User: How can a small helical binder grip a surface where nonpolar patches lie among lysines and polar side chains? The target is a DUF4087 domain-containing protein from Mesorhizobium.

Target sequence: MENRCGWLANPTPGNWWLTDKDATWVLAAQGGAEATGMDKLPDFNPKQYVKSNGNYGYGCACVKLTTDPATKTVKSVTGGKTLPLVTCRKDKSLPSESKL

Starting binder: MSPEALKLLRIFERDFRAAGGDDDAKEEVTAVVAQEMIELGLSDSDQFDFLEGVDEIADQYAREQQ

Predicted starting complex, target first:
Amino acid sequence: MENRCGWLANPTPGNWWLTDKDATWVLAAQGGAEATGMDKLPDFNPKQYVKSNGNYGYGCACVKLTTDPATKTVKSVTGGKTLPLVTCRKDKSLPSESKL
Amino acid sequence: MSPEALKLLRIFERDFRAAGGDDDAKEEVTAVVAQEMIELGLSDSDQFDFLEGVDEIADQYAREQQ
Repeated sequence: MENRCGWLANPTPGNWWLTDKDATWVLAAQGGAEATGMDKLPDFNPKQYVKSNGNYGYGCACVKLTTDPATKTVKSVTGGKTLPLVTCRKDKSLPSESKL
Repeated sequence: MSPEALKLLRIFERDFRAAGGDDDAKEEVTAVVAQEMIELGLSDSDQFDFLEGVDEIADQYAREQQ
């Protein structure tokens, strides 16, 4: 069981990923696999969420999960917590917001 | 919870309560300790426990304001 913190993005329908210091981890891909427990992802309030594509976008979160490192995918989600956007914006180990 | 995680949680409680009713200050306090949690390289278990502690302190503070 891992705690990974970074940009939690839902940029387009059916696509979810978490970008942390190590990788971009795929939680769901349209036409592909989907992690178990997606309903346990934290909910962003409007203050903590950036709508980069209509109602789709991203926020800052820590997610409690398991991964397959070989494929950079998430197997299961068991929880998480949203963080203030500035947490990820100031984290130099993360990619620029513009690349999400 | 390791001593490092517990010390950070105590810092959070002090600063969160000192911010009082200032929601922007409370948000900043939360961001600072989250950044420190990440930078300290705490174990996954310690990070889980720390984040739960943050939520518990915030919930307790909110109950006190009712």

Model: It has to cover those patches without stranding charged groups away from water or a partner. The starting binder approaches with helices 2 and 3. Every structure and outcome here reflects a computed picture of the interface, with no laboratory measurement behind it.

User: The first round is F48Y. In helix 3, F48 rests against target M1, E2, N3 and K64.

Model: The mutation is predicted to be severely damaging, leaving no reliable pose. The added hydroxyl may be costly to bury, and the starting design remains the baseline.

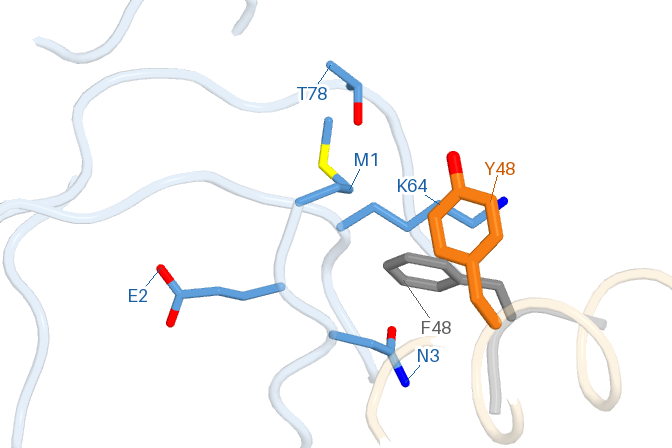
F48Y beside target M1, E2, N3 and K64, with the old side chain gray, the new one orange and target residues blue. Here and below, any dashes link polar atoms that lie close in one sampled model; the text counts only contacts that most of the models share.

User: What about A31Q in helix 2, where alanine touches target P84?

Model: It is predicted to be very damaging. No clear placement emerges, perhaps because glutamine needs more room than this contact allows.

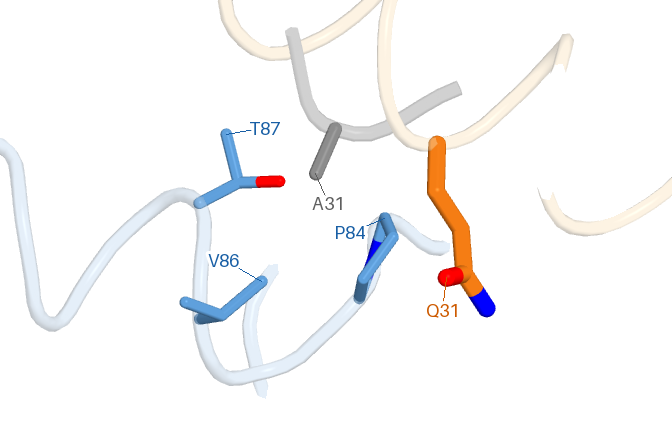
A31Q near target P84, V86 and T87.

User: Q47Y and L51R come together in helix 3. Q47 hydrogen-bonds to target N3, and L51 lies against target C62 and K81.

Model: The pair is predicted to be highly damaging, and the pose becomes uncertain. Arginine beside target K81 could be repelled, but neither mutation is isolated.

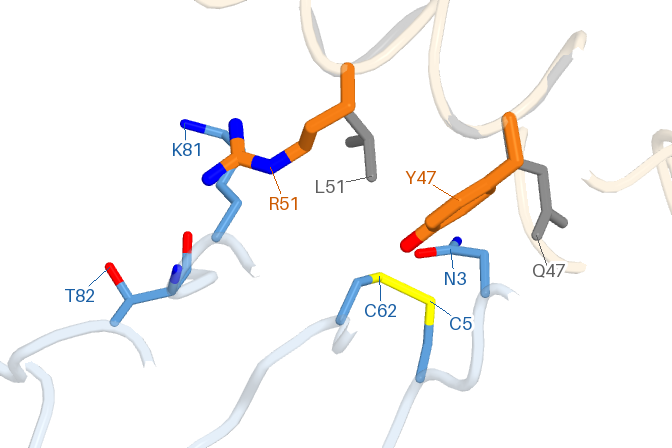
Q47Y and L51R overlaid on the earlier pose, with target N3, C5, C62 and K81.

User: And Q35R? This helix 2 glutamine contacts target T87.

Model: That is predicted to be advantageous and enters the baseline. R35 touches target T87 and K90, while binder A31 also gains T87. The longer side chain may extend the packing.

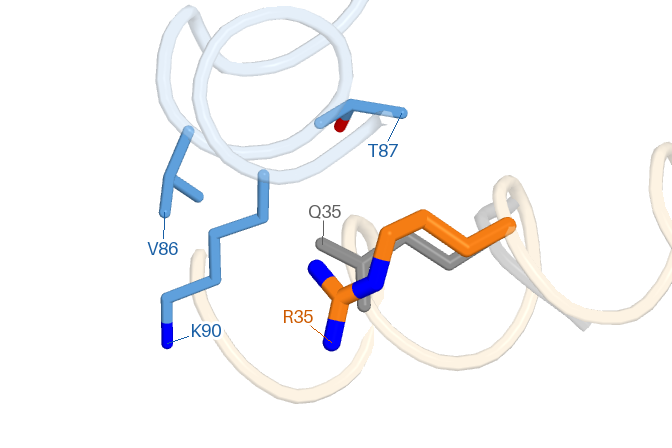
Q35R with target V86, T87 and K90.

User: D23E changes a helix 2 residue with no steady target contact.

Model: It is predicted to be tolerated, making little difference, so D23 stays. Glutamate keeps the charge and likewise finds no partner.

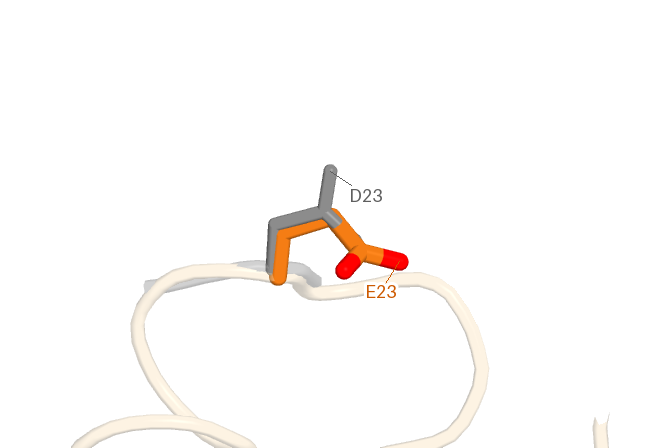
D23E, with no target residue close enough to show.

User: E36 in helix 2 also lacks a steady partner. What does E36R do?

Model: The charge reversal is predicted to be advantageous and is carried forward. R36 makes no lasting contact either, so contacts do not explain the gain.

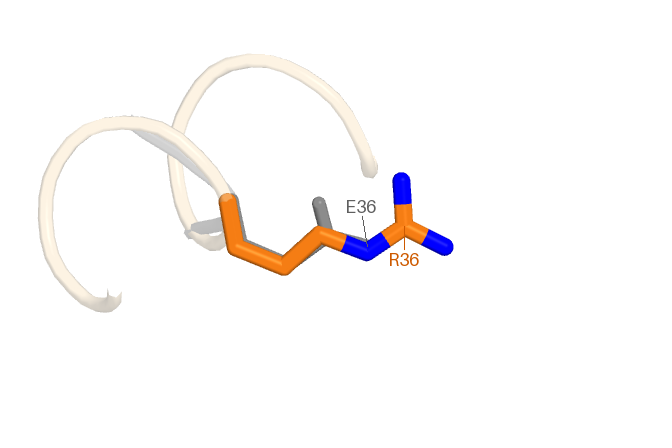
E36R, with no target residue within drawing range.

User: How about T30F with L51F? T30 in helix 2 meets target P84, and L51 meets target C62 and K81.

Model: Together they are predicted to be severely damaging, with no dependable pose. Either ring might crowd its site. Both are dropped.

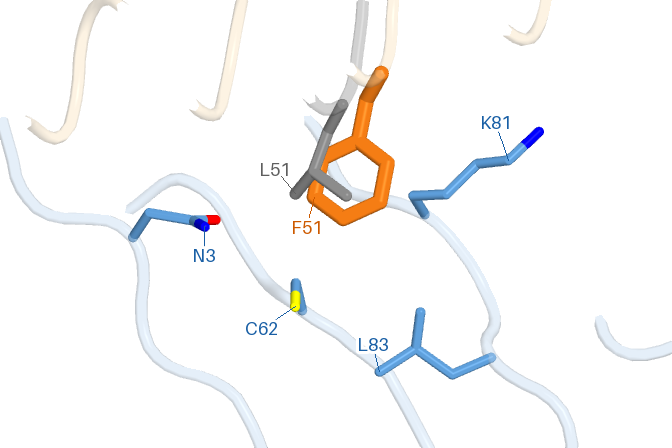
L51F among target N3, C62, K81 and L83.

User: Next are E27I and S45D. In the baseline, E27 in helix 2 touches target P84, while S45 in helix 3 has no steady contact.

Model: This combination is predicted to be advantageous and becomes the baseline. The pose shifts, with I27 against target N45, K47 and Q48, and D45 hydrogen-bonded to target N3. Binder A34 trades target L83 for P84 and T87, and binder R35 trades target T87 and K90 for V86. The new packing, the hydrogen bond or both could be responsible.

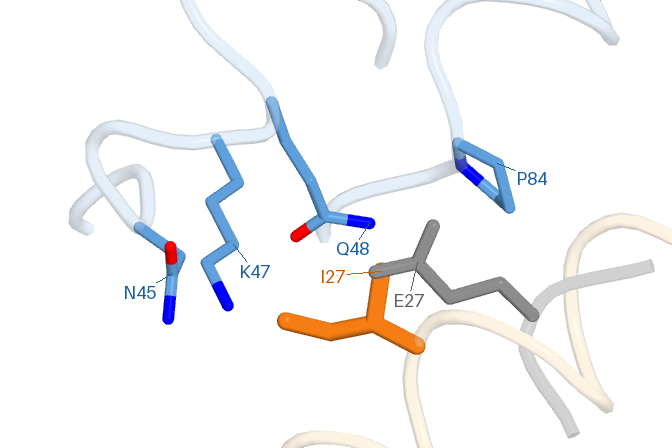
E27I with target N45, K47, Q48 and P84.

User: What of D44K? In helix 3, D44 now touches target N3, R4 and C5, hydrogen-bonds to the C5 backbone and forms a salt bridge with target K21, though target D20 is close.

Model: Lysine is predicted to be very damaging, and the binder has no clear placement. Losing the hydrogen bond and facing target K21 with a positive charge probably outweigh any attraction to target D20.

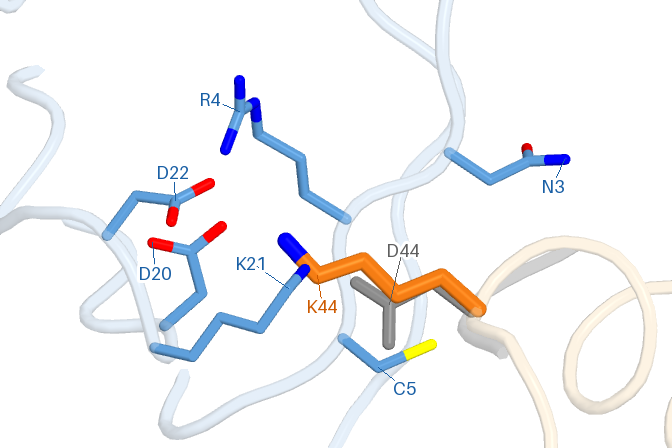
D44K overlaid on the earlier pose, with target N3, R4, C5, D20 and K21.

User: D55N alters a helix 3 residue that forms a salt bridge with target K81.

Model: It is predicted to be highly damaging, with no reliable pose. Asparagine is similar in size but neutral, which suggests that the charge matters.

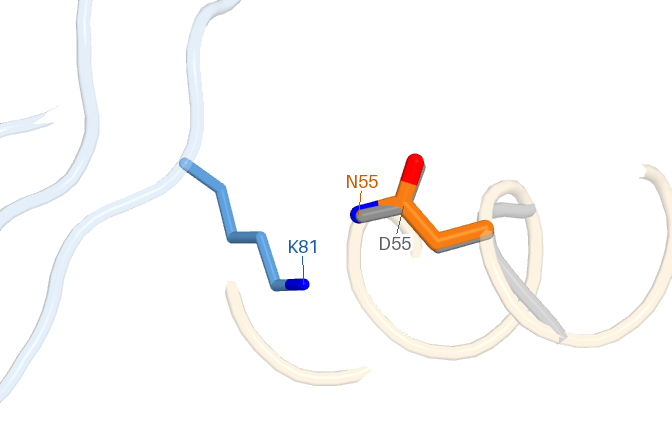
D55N overlaid on the earlier pose, beside target K81.

User: F48 now nestles against target N3, C62, K64, G80 and K81. What happens with F48R?

Model: Arginine is predicted to be severely damaging. The pose is unresolved, plausibly because a positive charge replaces a nonpolar ring between two lysines.

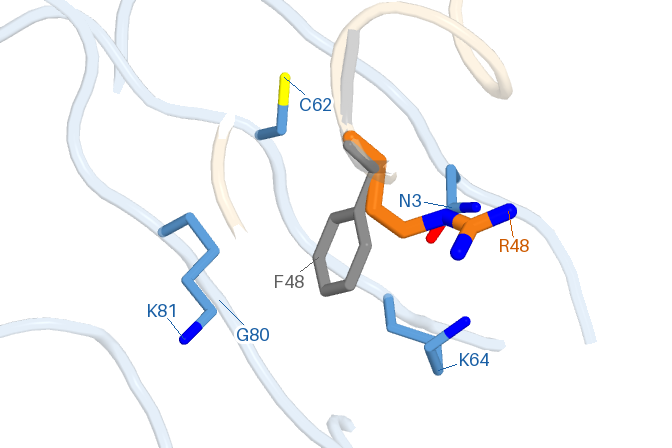
F48R overlaid on the earlier pose, with target N3, C62, K64, G80 and K81.

User: And F48H, starting from those same contacts?

Model: This too is predicted to be very damaging, without a clear pose. Histidine's ring may be too small and polar for the patch.

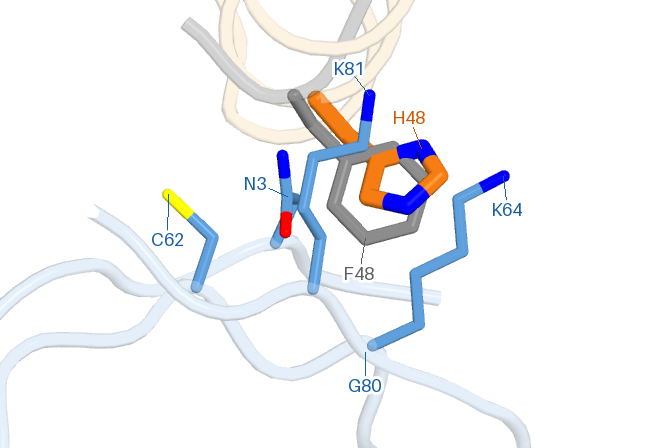
F48H amid target N3, C62, K64, G80 and K81.

User: And F48W, in the same surroundings?

Model: Tryptophan is predicted to be advantageous and joins the baseline. It keeps those neighbors and adds target V63 and G79. Binder E52 gains target K81, while binder I27 loses target Q48 and binder D44 loses target N3. A broad, mostly nonpolar ring seems to suit the patch, so tyrosine's trouble in the earlier pose may lie in its hydroxyl more than its bulk.

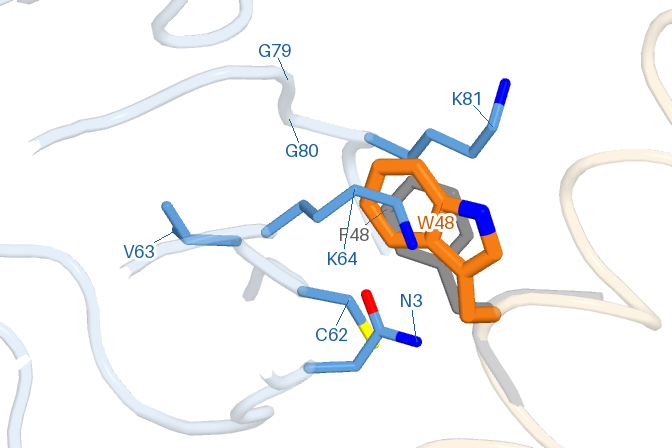
F48W with target N3, C62, V63, K64, G79, G80 and K81.

User: This round combines D23E, E39D, Q47M and W48F. D23 and E39 in helix 2 have no steady contacts, Q47 touches target C5, and W48 covers the patch just described.

Model: The set is predicted to be advantageous, and all four are carried forward. E23 hydrogen-bonds to target N45, D39 has no partner, M47 lies against target C5, C62 and L83, and F48 gives up target V63. Binder I27 exchanges target N45 for Q48 and P84, and binder D44 regains target N3. Binder A34 and R35 lose target P84 and V86, respectively. Methionine's nonpolar reach is a plausible contributor, but no single mutation can take credit, and this does not show that phenylalanine beats tryptophan.

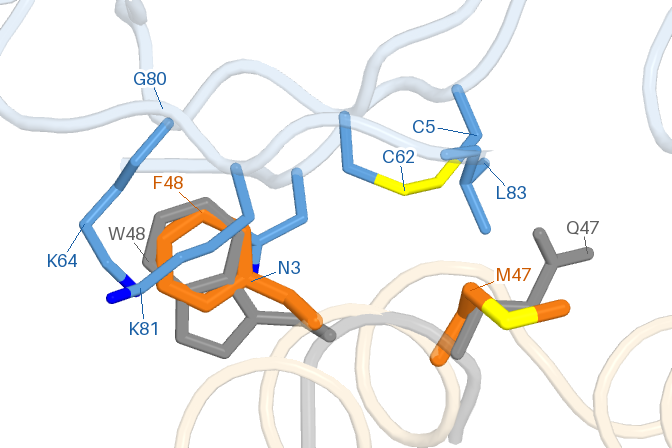
W48F and Q47M with target N3, C5, C62, K64, K81 and L83.

User: What about R35Q, now that R35 only grazes target K90?

Model: The reversal is predicted to be tolerated, with no real change, and the baseline keeps R35. Glutamine also just brushes target K90, so arginine's earlier benefit may depend on the earlier pose.

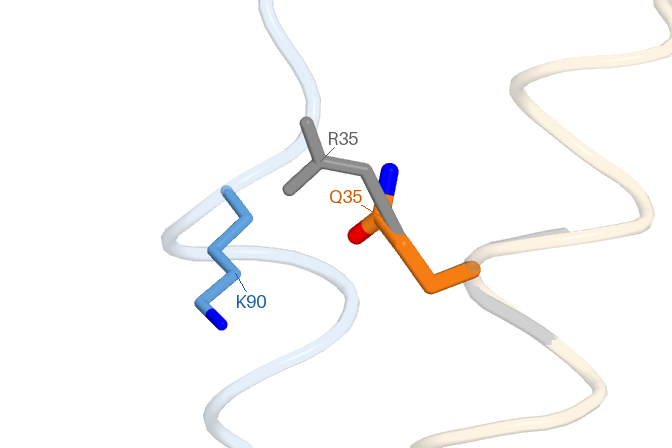
R35Q beside target K90.

User: I27 sits against target Q48 and P84. How does I27L fare?

Model: It is predicted to be severely damaging, with no trustworthy pose. The two residues are the same size, so isoleucine's branching near the backbone may be what fits.

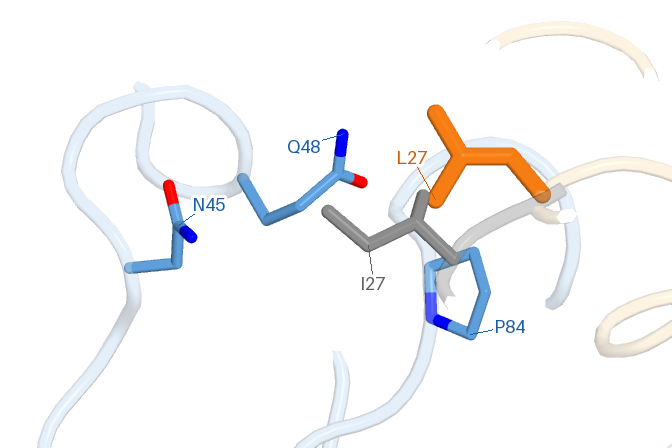
I27L near target N45, Q48 and P84.

User: And A31K, where alanine still touches target P84?

Model: Lysine there is predicted to be highly damaging, leaving the placement uncertain. As with glutamine, a long side chain probably lacks room.

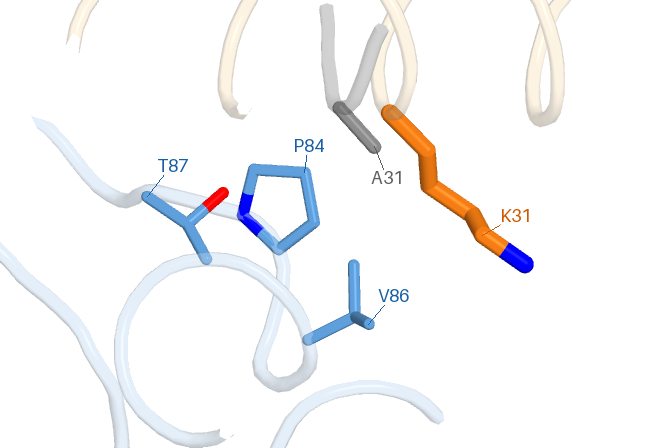
A31K overlaid on the earlier pose, with target P84, V86 and T87.

User: What does I27P do, given isoleucine's contacts with target Q48 and P84?

Model: Proline is predicted to be very damaging. It only skims target P84, and binder E23 loses its hydrogen bond to target N45. It offers less reach and may distort helix 2.

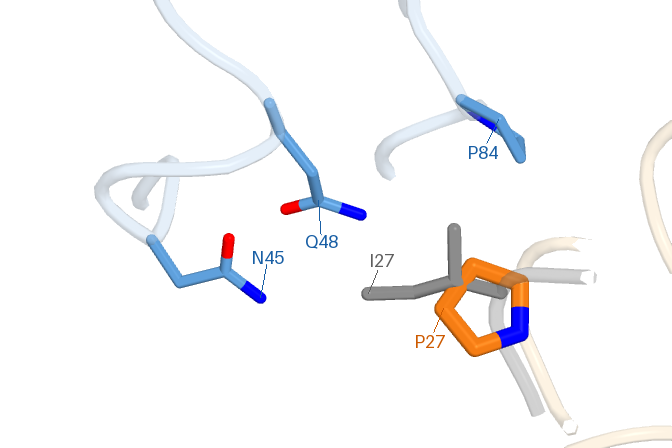
I27P with target N45, Q48 and P84.

User: Which design comes out best?

Model: The baseline carrying D23E, E27I, Q35R, E36R, E39D, S45D and Q47M. It is predicted to be far better than the start, with a confidently modelled interface.

Final binder: MSPEALKLLRIFERDFRAAGGDEDAKIEVTAVVARRMIDLGLSDDDMFDFLEGVDEIADQYAREQQ

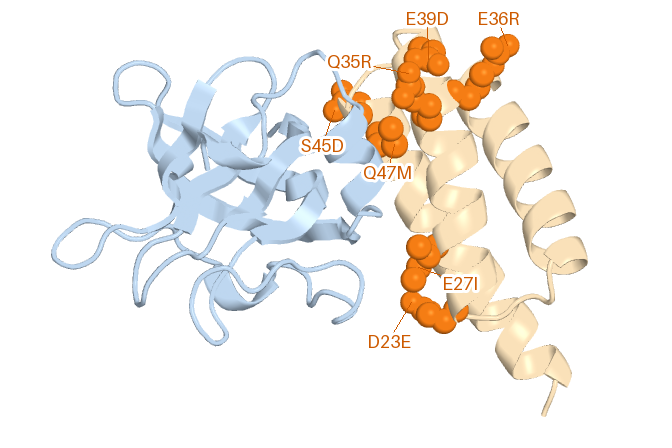
The final complex, with the target pale blue, the binder pale orange and side chains that differ from the start as orange spheres.

User: So what does this target want from a binder?

Model: The predictions favor a nonpolar center on helix 3, with M47, F48 and L51 covering target C5, C62, L83 and the stretch from G79 to K81. Tryptophan also suits position 48. Acidic binder residues flank that center: D44 meets target K21 and the C5 backbone, D45 meets target N3, and D55 meets target K81. On helix 2, they favor isoleucine at 27 and small residues at 30 and 31 against target P84, with E23 reaching target N45. Support for binder E23, T30, D45, M47 and L51 rests on contacts and combined mutations only.

They disfavor removing the negative charge at binder positions 44 or 55, placing tyrosine, histidine or arginine at 48, lengthening the side chain at 31, and putting leucine or proline at 27.